The target was the phosphatase-like domain-containing beta-lactamase hydrolase-like protein from Alphaproteobacteria.

Target sequence: MFKPNFLTAQFAIGPQIAADDIVRLAEAGFRSVINARPDTEDGEFLRSEEAAGQAAAAGLGYIHAPTENHAIFETDAIDRFERALVELPAPIFAHCKSGTRAAILWALVAVRHQPTEEVIAQLNAAGQELQFLEDELRAERDNATRSPLRLNDEGLLSLGRSPLLIASNLKQH

Starting minibinder: QYNFSDEEYEKYVYFFKKVLKRKIEKNPKSEEGKEIKKLLEEVEKIKDIEELFEELEKIMNLFV

Co-folded model of the target and the binder:
Amino acid sequence: MFKPNFLTAQFAIGPQIAADDIVRLAEAGFRSVINARPDTEDGEFLRSEEAAGQAAAAGLGYIHAPTENHAIFETDAIDRFERALVELPAPIFAHCKSGTRAAILWALVAVRHQPTEEVIAQLNAAGQELQFLEDELRAERDNATRSPLRLNDEGLLSLGRSPLLIASNLKQH
Amino acid sequence: QYNFSDEEYEKYVYFFKKVLKRKIEKNPKSEEGKEIKKLLEEVEKIKDIEELFEELEKIMNLFV
Repeated sequence: MFKPNFLTAQFAIGPQIAADDIVRLAEAGFRSVINARPDTEDGEFLRSEEAAGQAAAAGLGYIHAPTENHAIFETDAIDRFERALVELPAPIFAHCKSGTRAAILWALVAVRHQPTEEVIAQLNAAGQELQFLEDELRAERDNATRSPLRLNDEGLLSLGRSPLLIASNLKQH
Repeated sequence: QYNFSDEEYEKYVYFFKKVLKRKIEKNPKSEEGKEIKKLLEEVEKIKDIEELFEELEKIMNLFV
């Protein structure tokens, strides 16, 4: 039985999905999927092109943001995941093979935008105990060469933050 | 293929070991946990950092 693990009210992770899971995600109220798993990995699993077609048929947004285990800390991998969070309508379900890469990528994006201690507390509350990666999360928080993406309201909600920009945006008509 | 410095290889080796050890700790008696433990014991004999990185990455790709 597939059960998403919510990191925030608007963002959940889980393992590799099958076609039937896409329908269940839509029925559960998800509006989008992020697939962080490279199609080149060994094994029998639903590949991104077919998954994208089935997501579209179910009315879900879909982005393939493949990240190999040896590339998870690269700025462009983290940027790609962050852009998916901003472009896709929430609630978002993200996966890789096991869900672990998706949780780590979320955390690496989240520390760009909020203190590392708050991100670790969020993850612990969600049962994704990633404090053993605190050094890696702090390194991303402190990355001086990075230009952080400006979050829209969807991105703020996917990170579990209050969308202060909603009030600002209502005044800009 | 990877144009990593020695420091980058060491960073990913450390990361891979932490993730795999955590997966063992969460489910030590599972088939997956036992298999990861056996594979880690075999690769920890490897002294060359680039070779160790490559073998650990293979294990990561099987389970993560």

All structures and outcomes below were computed predictions, not measurements.

## Candidate 1

The binder received tryptophan in place of Phe63, a helix 3 residue that only grazed target Lys97 and Ser98. It ranked worse than the start, which remained the working design. Tryptophan added no contact and binder Tyr12 lost its hold on target Phe73, so the larger ring may have disturbed the fit.

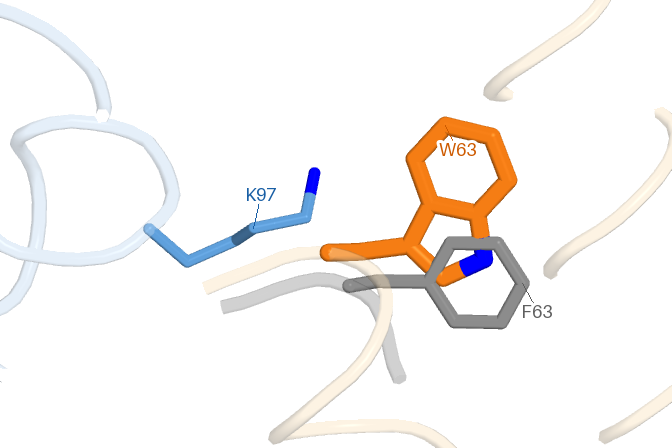
Tryptophan (orange) in place of Phe63 (gray), beside target Lys97 (blue). Each close-up shows one of several predicted models, with close polar atoms joined by dashes; some don't hold up in repeat predictions, and the text doesn't count them.

## Candidate 2

Helix 1 took asparagine in place of Tyr14, which grazed target Glu136, and threonine in place of Lys18, which engaged target Phe132 and Glu136. Tryptophan stood in place of terminal Val64, which contacted target Ser98 and Thr100. Predicted affinity was far lower. Both helix positions disengaged, while Trp64 reached target Ile72, Ile104 and Phe132; its bulk may have caused the accompanying shift in pose.

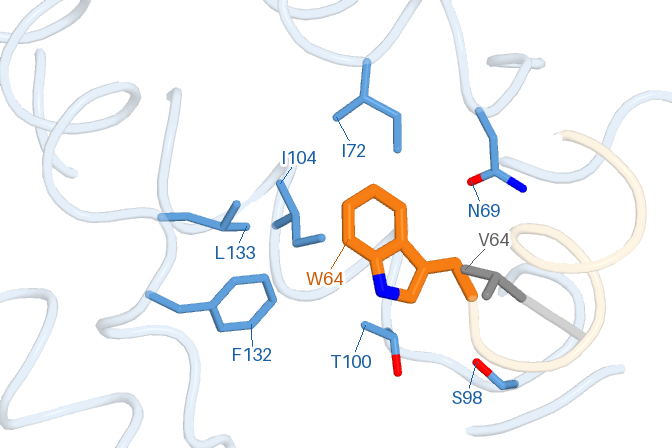
Tryptophan in place of Val64, with target Ile72, Ser98, Thr100, Ile104 and Phe132.

## Candidate 3

Tryptophan in place of Phe63 returned, with glutamate in place of both Arg22 (helix 1) and Met60 (helix 3). Arginine had paired with target Glu129, and methionine had rested against target Asn69. The modelled interface deteriorated sharply. No reliable pose emerged, leaving repulsion between binder Glu22 and target Glu129 a conjecture.

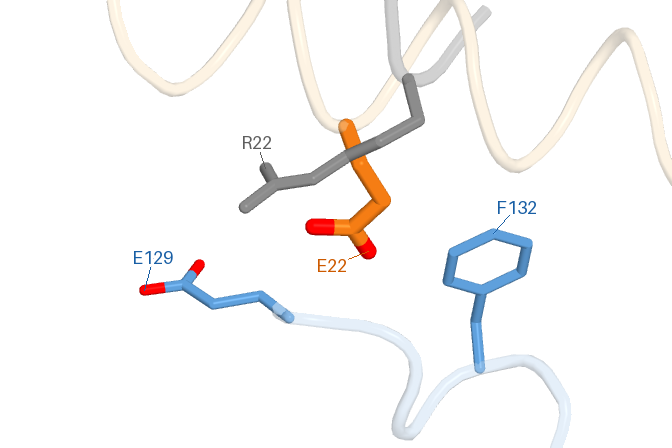
Glutamate in place of Arg22, with target Glu129 and Phe132.

## Candidate 4

The changes were tyrosine in place of Phe16, phenylalanine in place of Lys26 and isoleucine in place of Phe53. Both original rings had touched target His70, from helices 1 and 3; the lysine had grazed target Gly127. The candidate ranked worse. Tyr16 hydrogen-bonded to the target's His70 backbone, but Ile53 made no lasting contact, suggesting that lost aromatic packing outweighed the new bond.

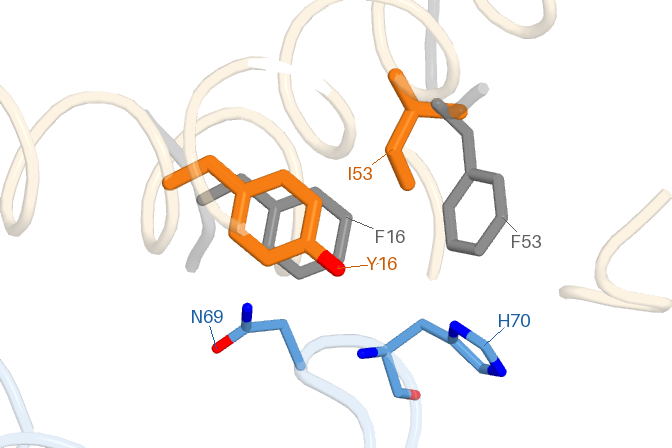
Tyrosine in place of Phe16 and isoleucine in place of Phe53, with target Asn69 and His70.

## Candidate 5

Helix 3 took glutamine in place of Leu52, which had no stable target contact. This was predicted to boost binding and entered the working design. Gln52 also stayed off the target, although binder Arg22 gained contacts with target Leu130 and the Glu129 backbone. Any benefit was presumably indirect.

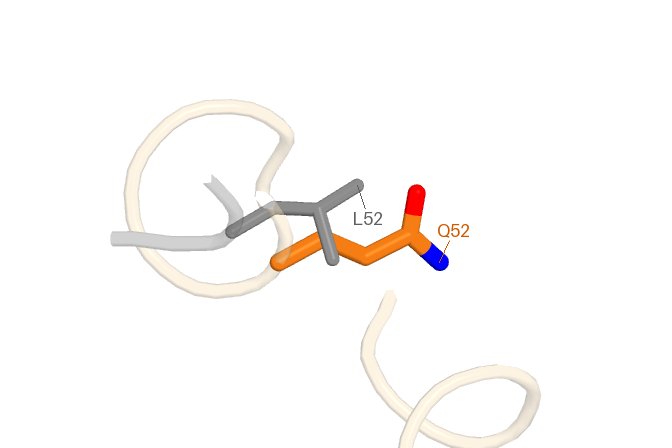
Glutamine in place of Leu52, with no target residue near enough to show.

## Candidate 6

Helix 1 received phenylalanine in place of Lys11, which lay against target Phe73. Predicted affinity was essentially unchanged, and the change was not kept. The ring touched target Phe73 and Glu136, while binder Phe15 replaced Val19 against target Phe132, perhaps an even trade.

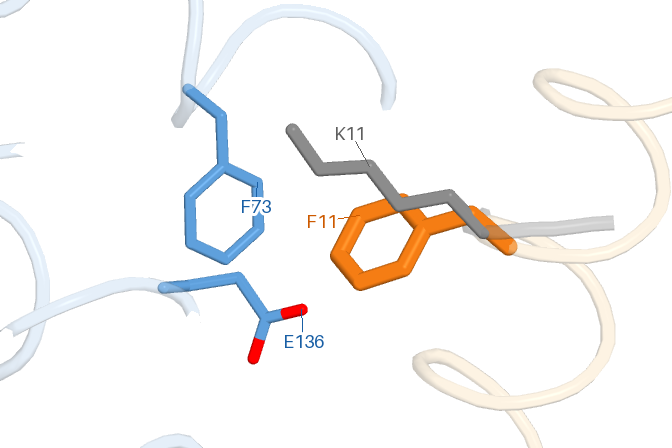
Phenylalanine in place of Lys11, with target Phe73 and Glu136.

## Candidate 7

Asparagine in place of Tyr2, a loop residue against target His70, accompanied isoleucine in place of Phe15, which reached from helix 1 to target Ile72, Phe73, Ile104 and Leu133. The pair ranked worse. Asn2 scarcely reached the histidine and Ile15 missed target Ile72 and Ile104, so either missing ring could have been responsible.

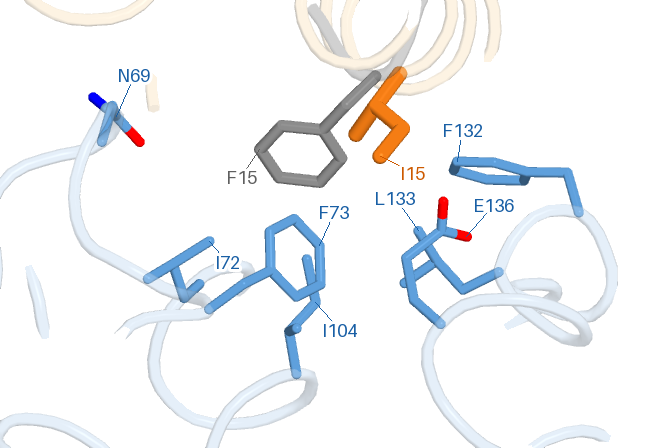
Isoleucine in place of Phe15, with target Ile72, Phe73, Ile104 and Leu133.

## Candidate 8

This candidate carried isoleucine in place of Lys18, tyrosine in place of Arg22 and histidine in place of Met60. On the target, lysine had touched Phe132, methionine had touched Asn69, and arginine had hydrogen-bonded to Thr100, Gln128 and the Glu129 backbone. The changes were predicted to diminish binding greatly. All three new residues made contact, but of those hydrogen bonds Tyr22 kept only the one to Gln128, a plausible contributor.

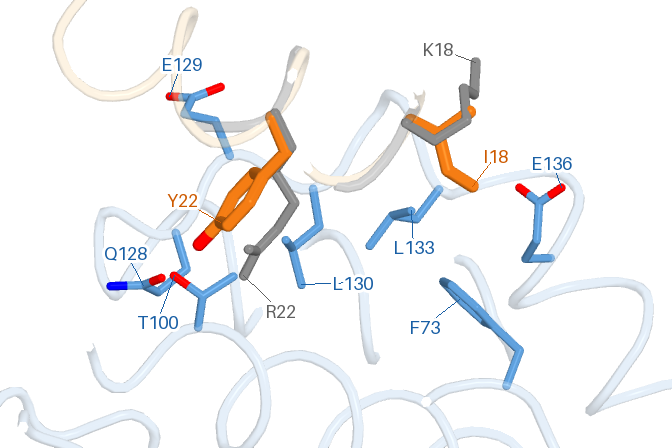
Tyrosine in place of Arg22 and isoleucine in place of Lys18, with target Phe73, Thr100, Gln128 and Glu129, the old binder overlaid on the new pose.

## Candidate 9

Helix 1 took phenylalanine in place of Lys11, isoleucine in place of Tyr12 and serine in place of Arg22. Lysine had touched target Phe73, tyrosine had bonded to the target backbone at His70 and Phe73, and arginine had held its hydrogen-bond network. The modelled interface deteriorated. Ile12 and Ser22 hardly reached the target and were the likelier causes, since Phe11 alone had been neutral.

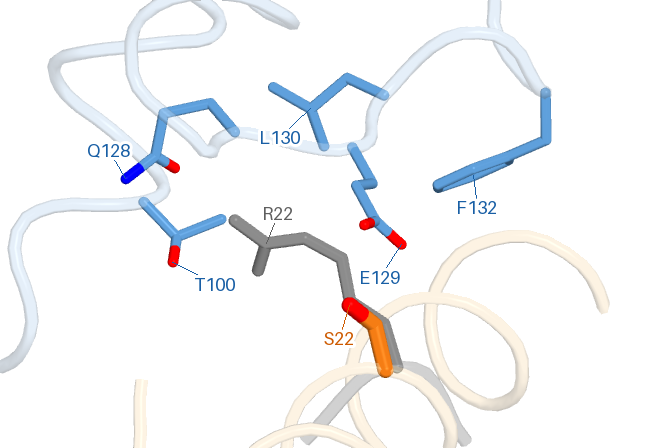
Serine in place of Arg22, with target Thr100, Gln128, Glu129 and Leu130.

## Candidate 10

The sole change was tyrosine in place of Lys11, which touched target Phe73. It ranked far worse. Tyr11 packed as phenylalanine had and also hydrogen-bonded to target Glu136, while binder Tyr12 lost its packing against target Phe73. Accommodating the hydroxyl may have displaced that neighbour, though this hardly explained so large a drop.

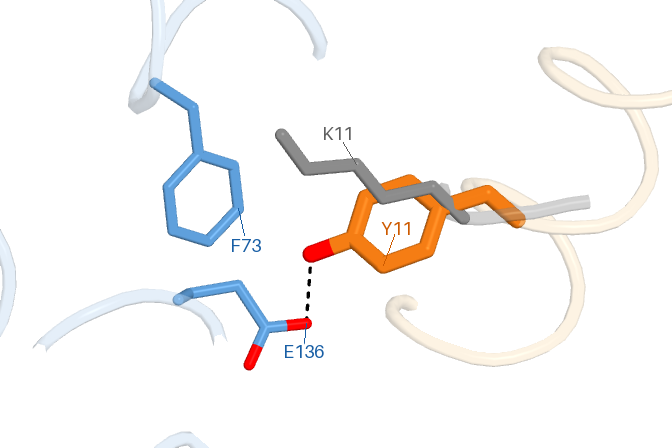
Tyrosine in place of Lys11, with target Phe73 and Glu136.

## Candidate 11

Arginine in place of Lys26, near target Gly127, came with two helix 3 changes: phenylalanine in place of Glu57 and glutamine in place of Asn61. Those two had hydrogen-bonded to target His70 and Asn69, respectively. Predicted affinity was much lower. Arg26 bonded to target Gly127, Phe57 touched target His70 and Gln61 reached target Glu41, but binder Tyr12 lost contacts, possibly through crowding around the histidine.

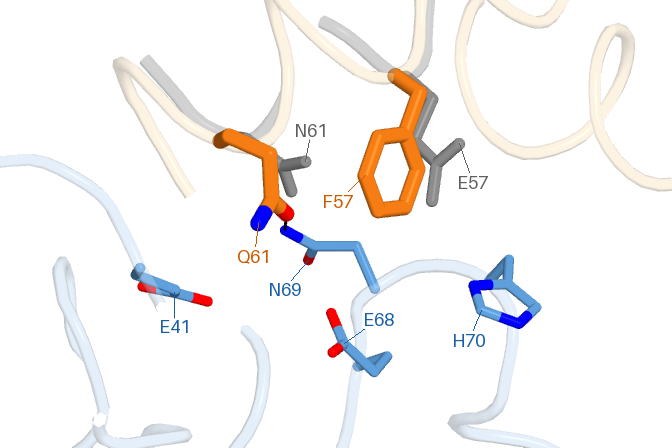
Glutamine in place of Asn61 and phenylalanine in place of Glu57, with target Glu41, Glu68, Asn69 and His70.

## Candidate 12

The binder received isoleucine in place of Tyr2, which touched target His70, and glutamate in place of Phe63, which grazed target Lys97 and Ser98. The modelled interface deteriorated markedly. Both positions kept their contacts, and although binder Arg22 moved from target Leu130 toward Phe132, the cause remained unclear.

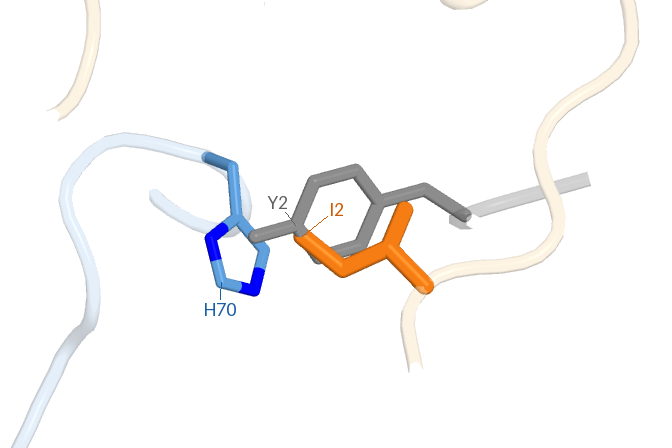
Isoleucine in place of Tyr2, with target His70.

## Candidate 13

Leucine in place of Tyr12, which held target His70 and Phe73, accompanied glutamate in place of Leu62, a helix 3 residue grazing target Lys97. The pair ranked better and joined the working design. Leu12 kept only the histidine packing, so the tyrosine's hydrogen bonds appeared dispensable. Glu62 bonded through its backbone to target Lys97, whose positive charge it may also have complemented. Neither change was tested alone.

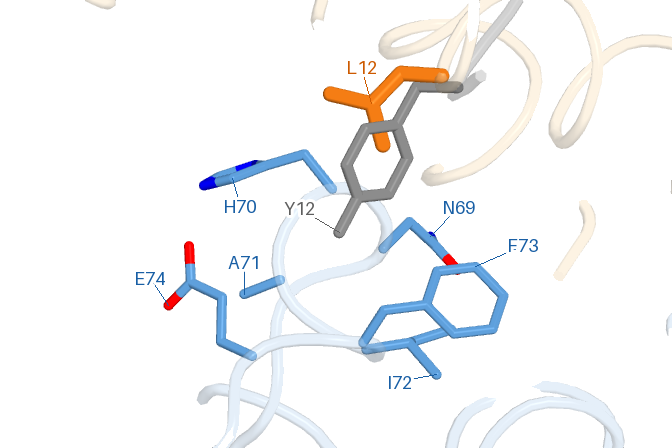
Leucine in place of Tyr12, with target His70, Phe73 and Glu74.

## Candidate 14

The changes were leucine in place of Phe15, which occupied the target's hydrophobic patch, and glutamine in place of Glu62, which bonded to target Lys97. Predicted affinity was lower. Gln62 kept the backbone bond but lacked the charge. Leu15 lost target Ile72, Ile104 and Leu133, again suggesting that an aliphatic side chain underfilled the patch.

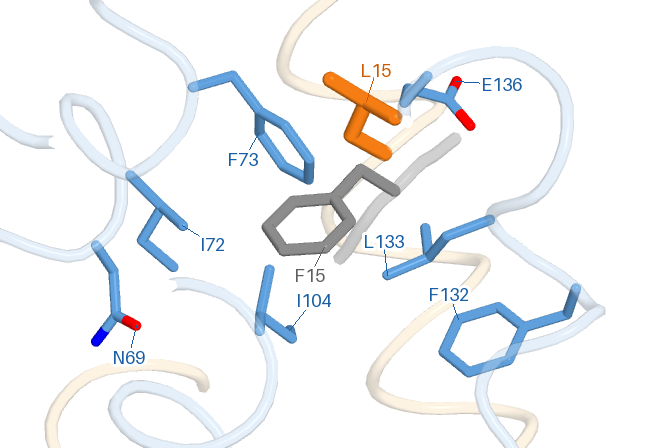
Leucine in place of Phe15, with target Ile72, Phe73, Ile104 and Leu133.

## Candidate 15

This candidate combined phenylalanine in place of Lys11, by then out of contact, serine in place of Lys23, which grazed target Ser98, and leucine in place of Glu57, which bonded to target His70 close to target Glu68. The modelled interface improved, and all three entered the working design. Phe11 touched target Phe73 and Glu136, Ser23 made no lasting contact, and Leu57 lay against target Asn69 and His70. Trading repulsion between glutamates for compact packing plausibly helped, though that change was not isolated.

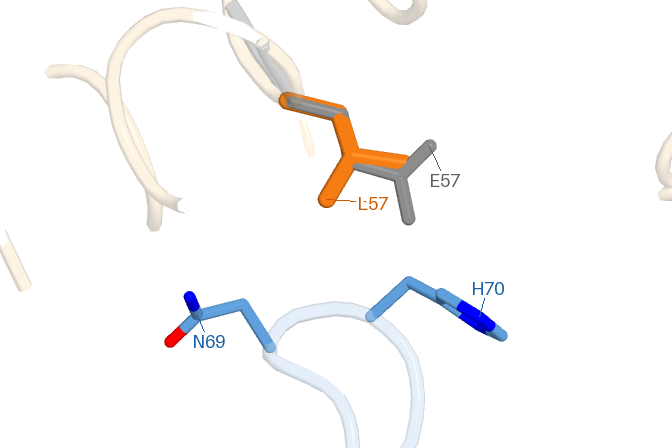
Leucine in place of Glu57, with target Asn69 and His70, the old binder overlaid on the new pose.

## Candidate 16

Tyrosine stood in place of Phe4, Phe15 and Phe63. The first had grazed target His70 from a loop, the second had filled the hydrophobic patch, and the third had grazed target Lys97 and Ser98. The ranking held about level, and the working design stayed as it was. Tyr4 gained hydrogen bonds to the histidine and the others kept their contacts, suggesting that the hydroxyls were tolerated.

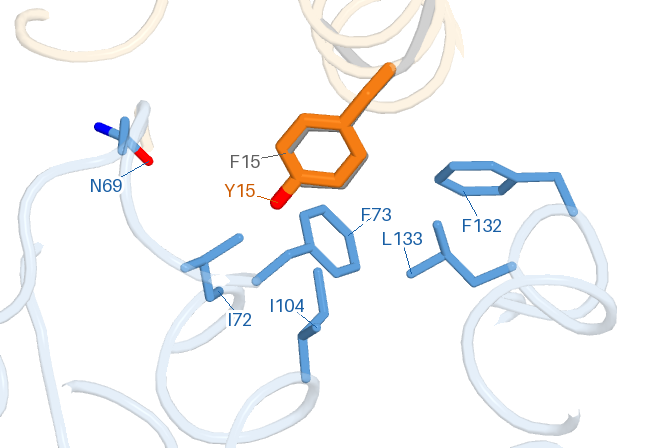
Tyrosine in place of Phe15, with target Ile72, Phe73, Ile104, Phe132 and Leu133.

## What the predictions favored

Candidate 15 was the best design, ranking far better than the start with a confidently predicted interface. It carried the new residues Phe11, Leu12, Ser23, Gln52, Leu57 and Glu62.

Final sequence: QYNFSDEEYEFLVYFFKKVLKRSIEKNPKSEEGKEIKKLLEEVEKIKDIEEQFEELLKIMNEFV

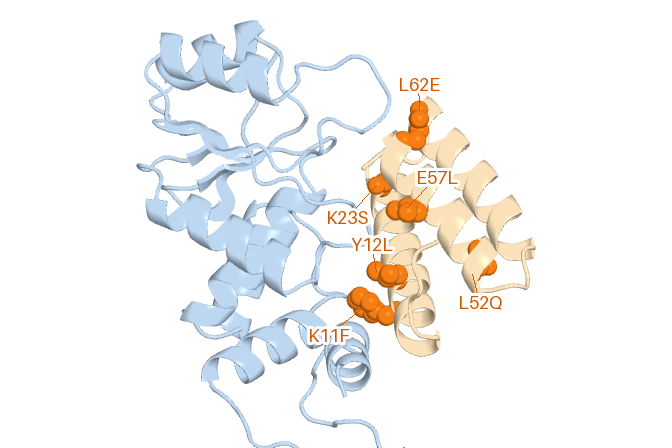
The final complex, with the target pale blue, the binder pale orange and changed side chains as orange spheres.

The predictions favored an aromatic ring at binder position 15, against target Ile72, Phe73, Ile104, Phe132 and Leu133, and arginine at 22, bonding to target Thr100, Gln128 and Glu129. Around the target's Asn69–His70 loop they favored packing from binder Tyr2, Leu12, Phe16, Phe53, Leu57 and Met60, with a hydrogen bond from Asn61. Binder Lys18 covered target Phe132, and compact Val64 met target Ser98 and Thr100.

They disfavored tyrosine at binder position 11 and tryptophan at 63, each tested alone. Combined changes also argued, less firmly, against aliphatic residues at 15, replacing Arg22, and bulky rings at 57 or 64. New contacts often failed to raise predicted affinity when established ones were lost.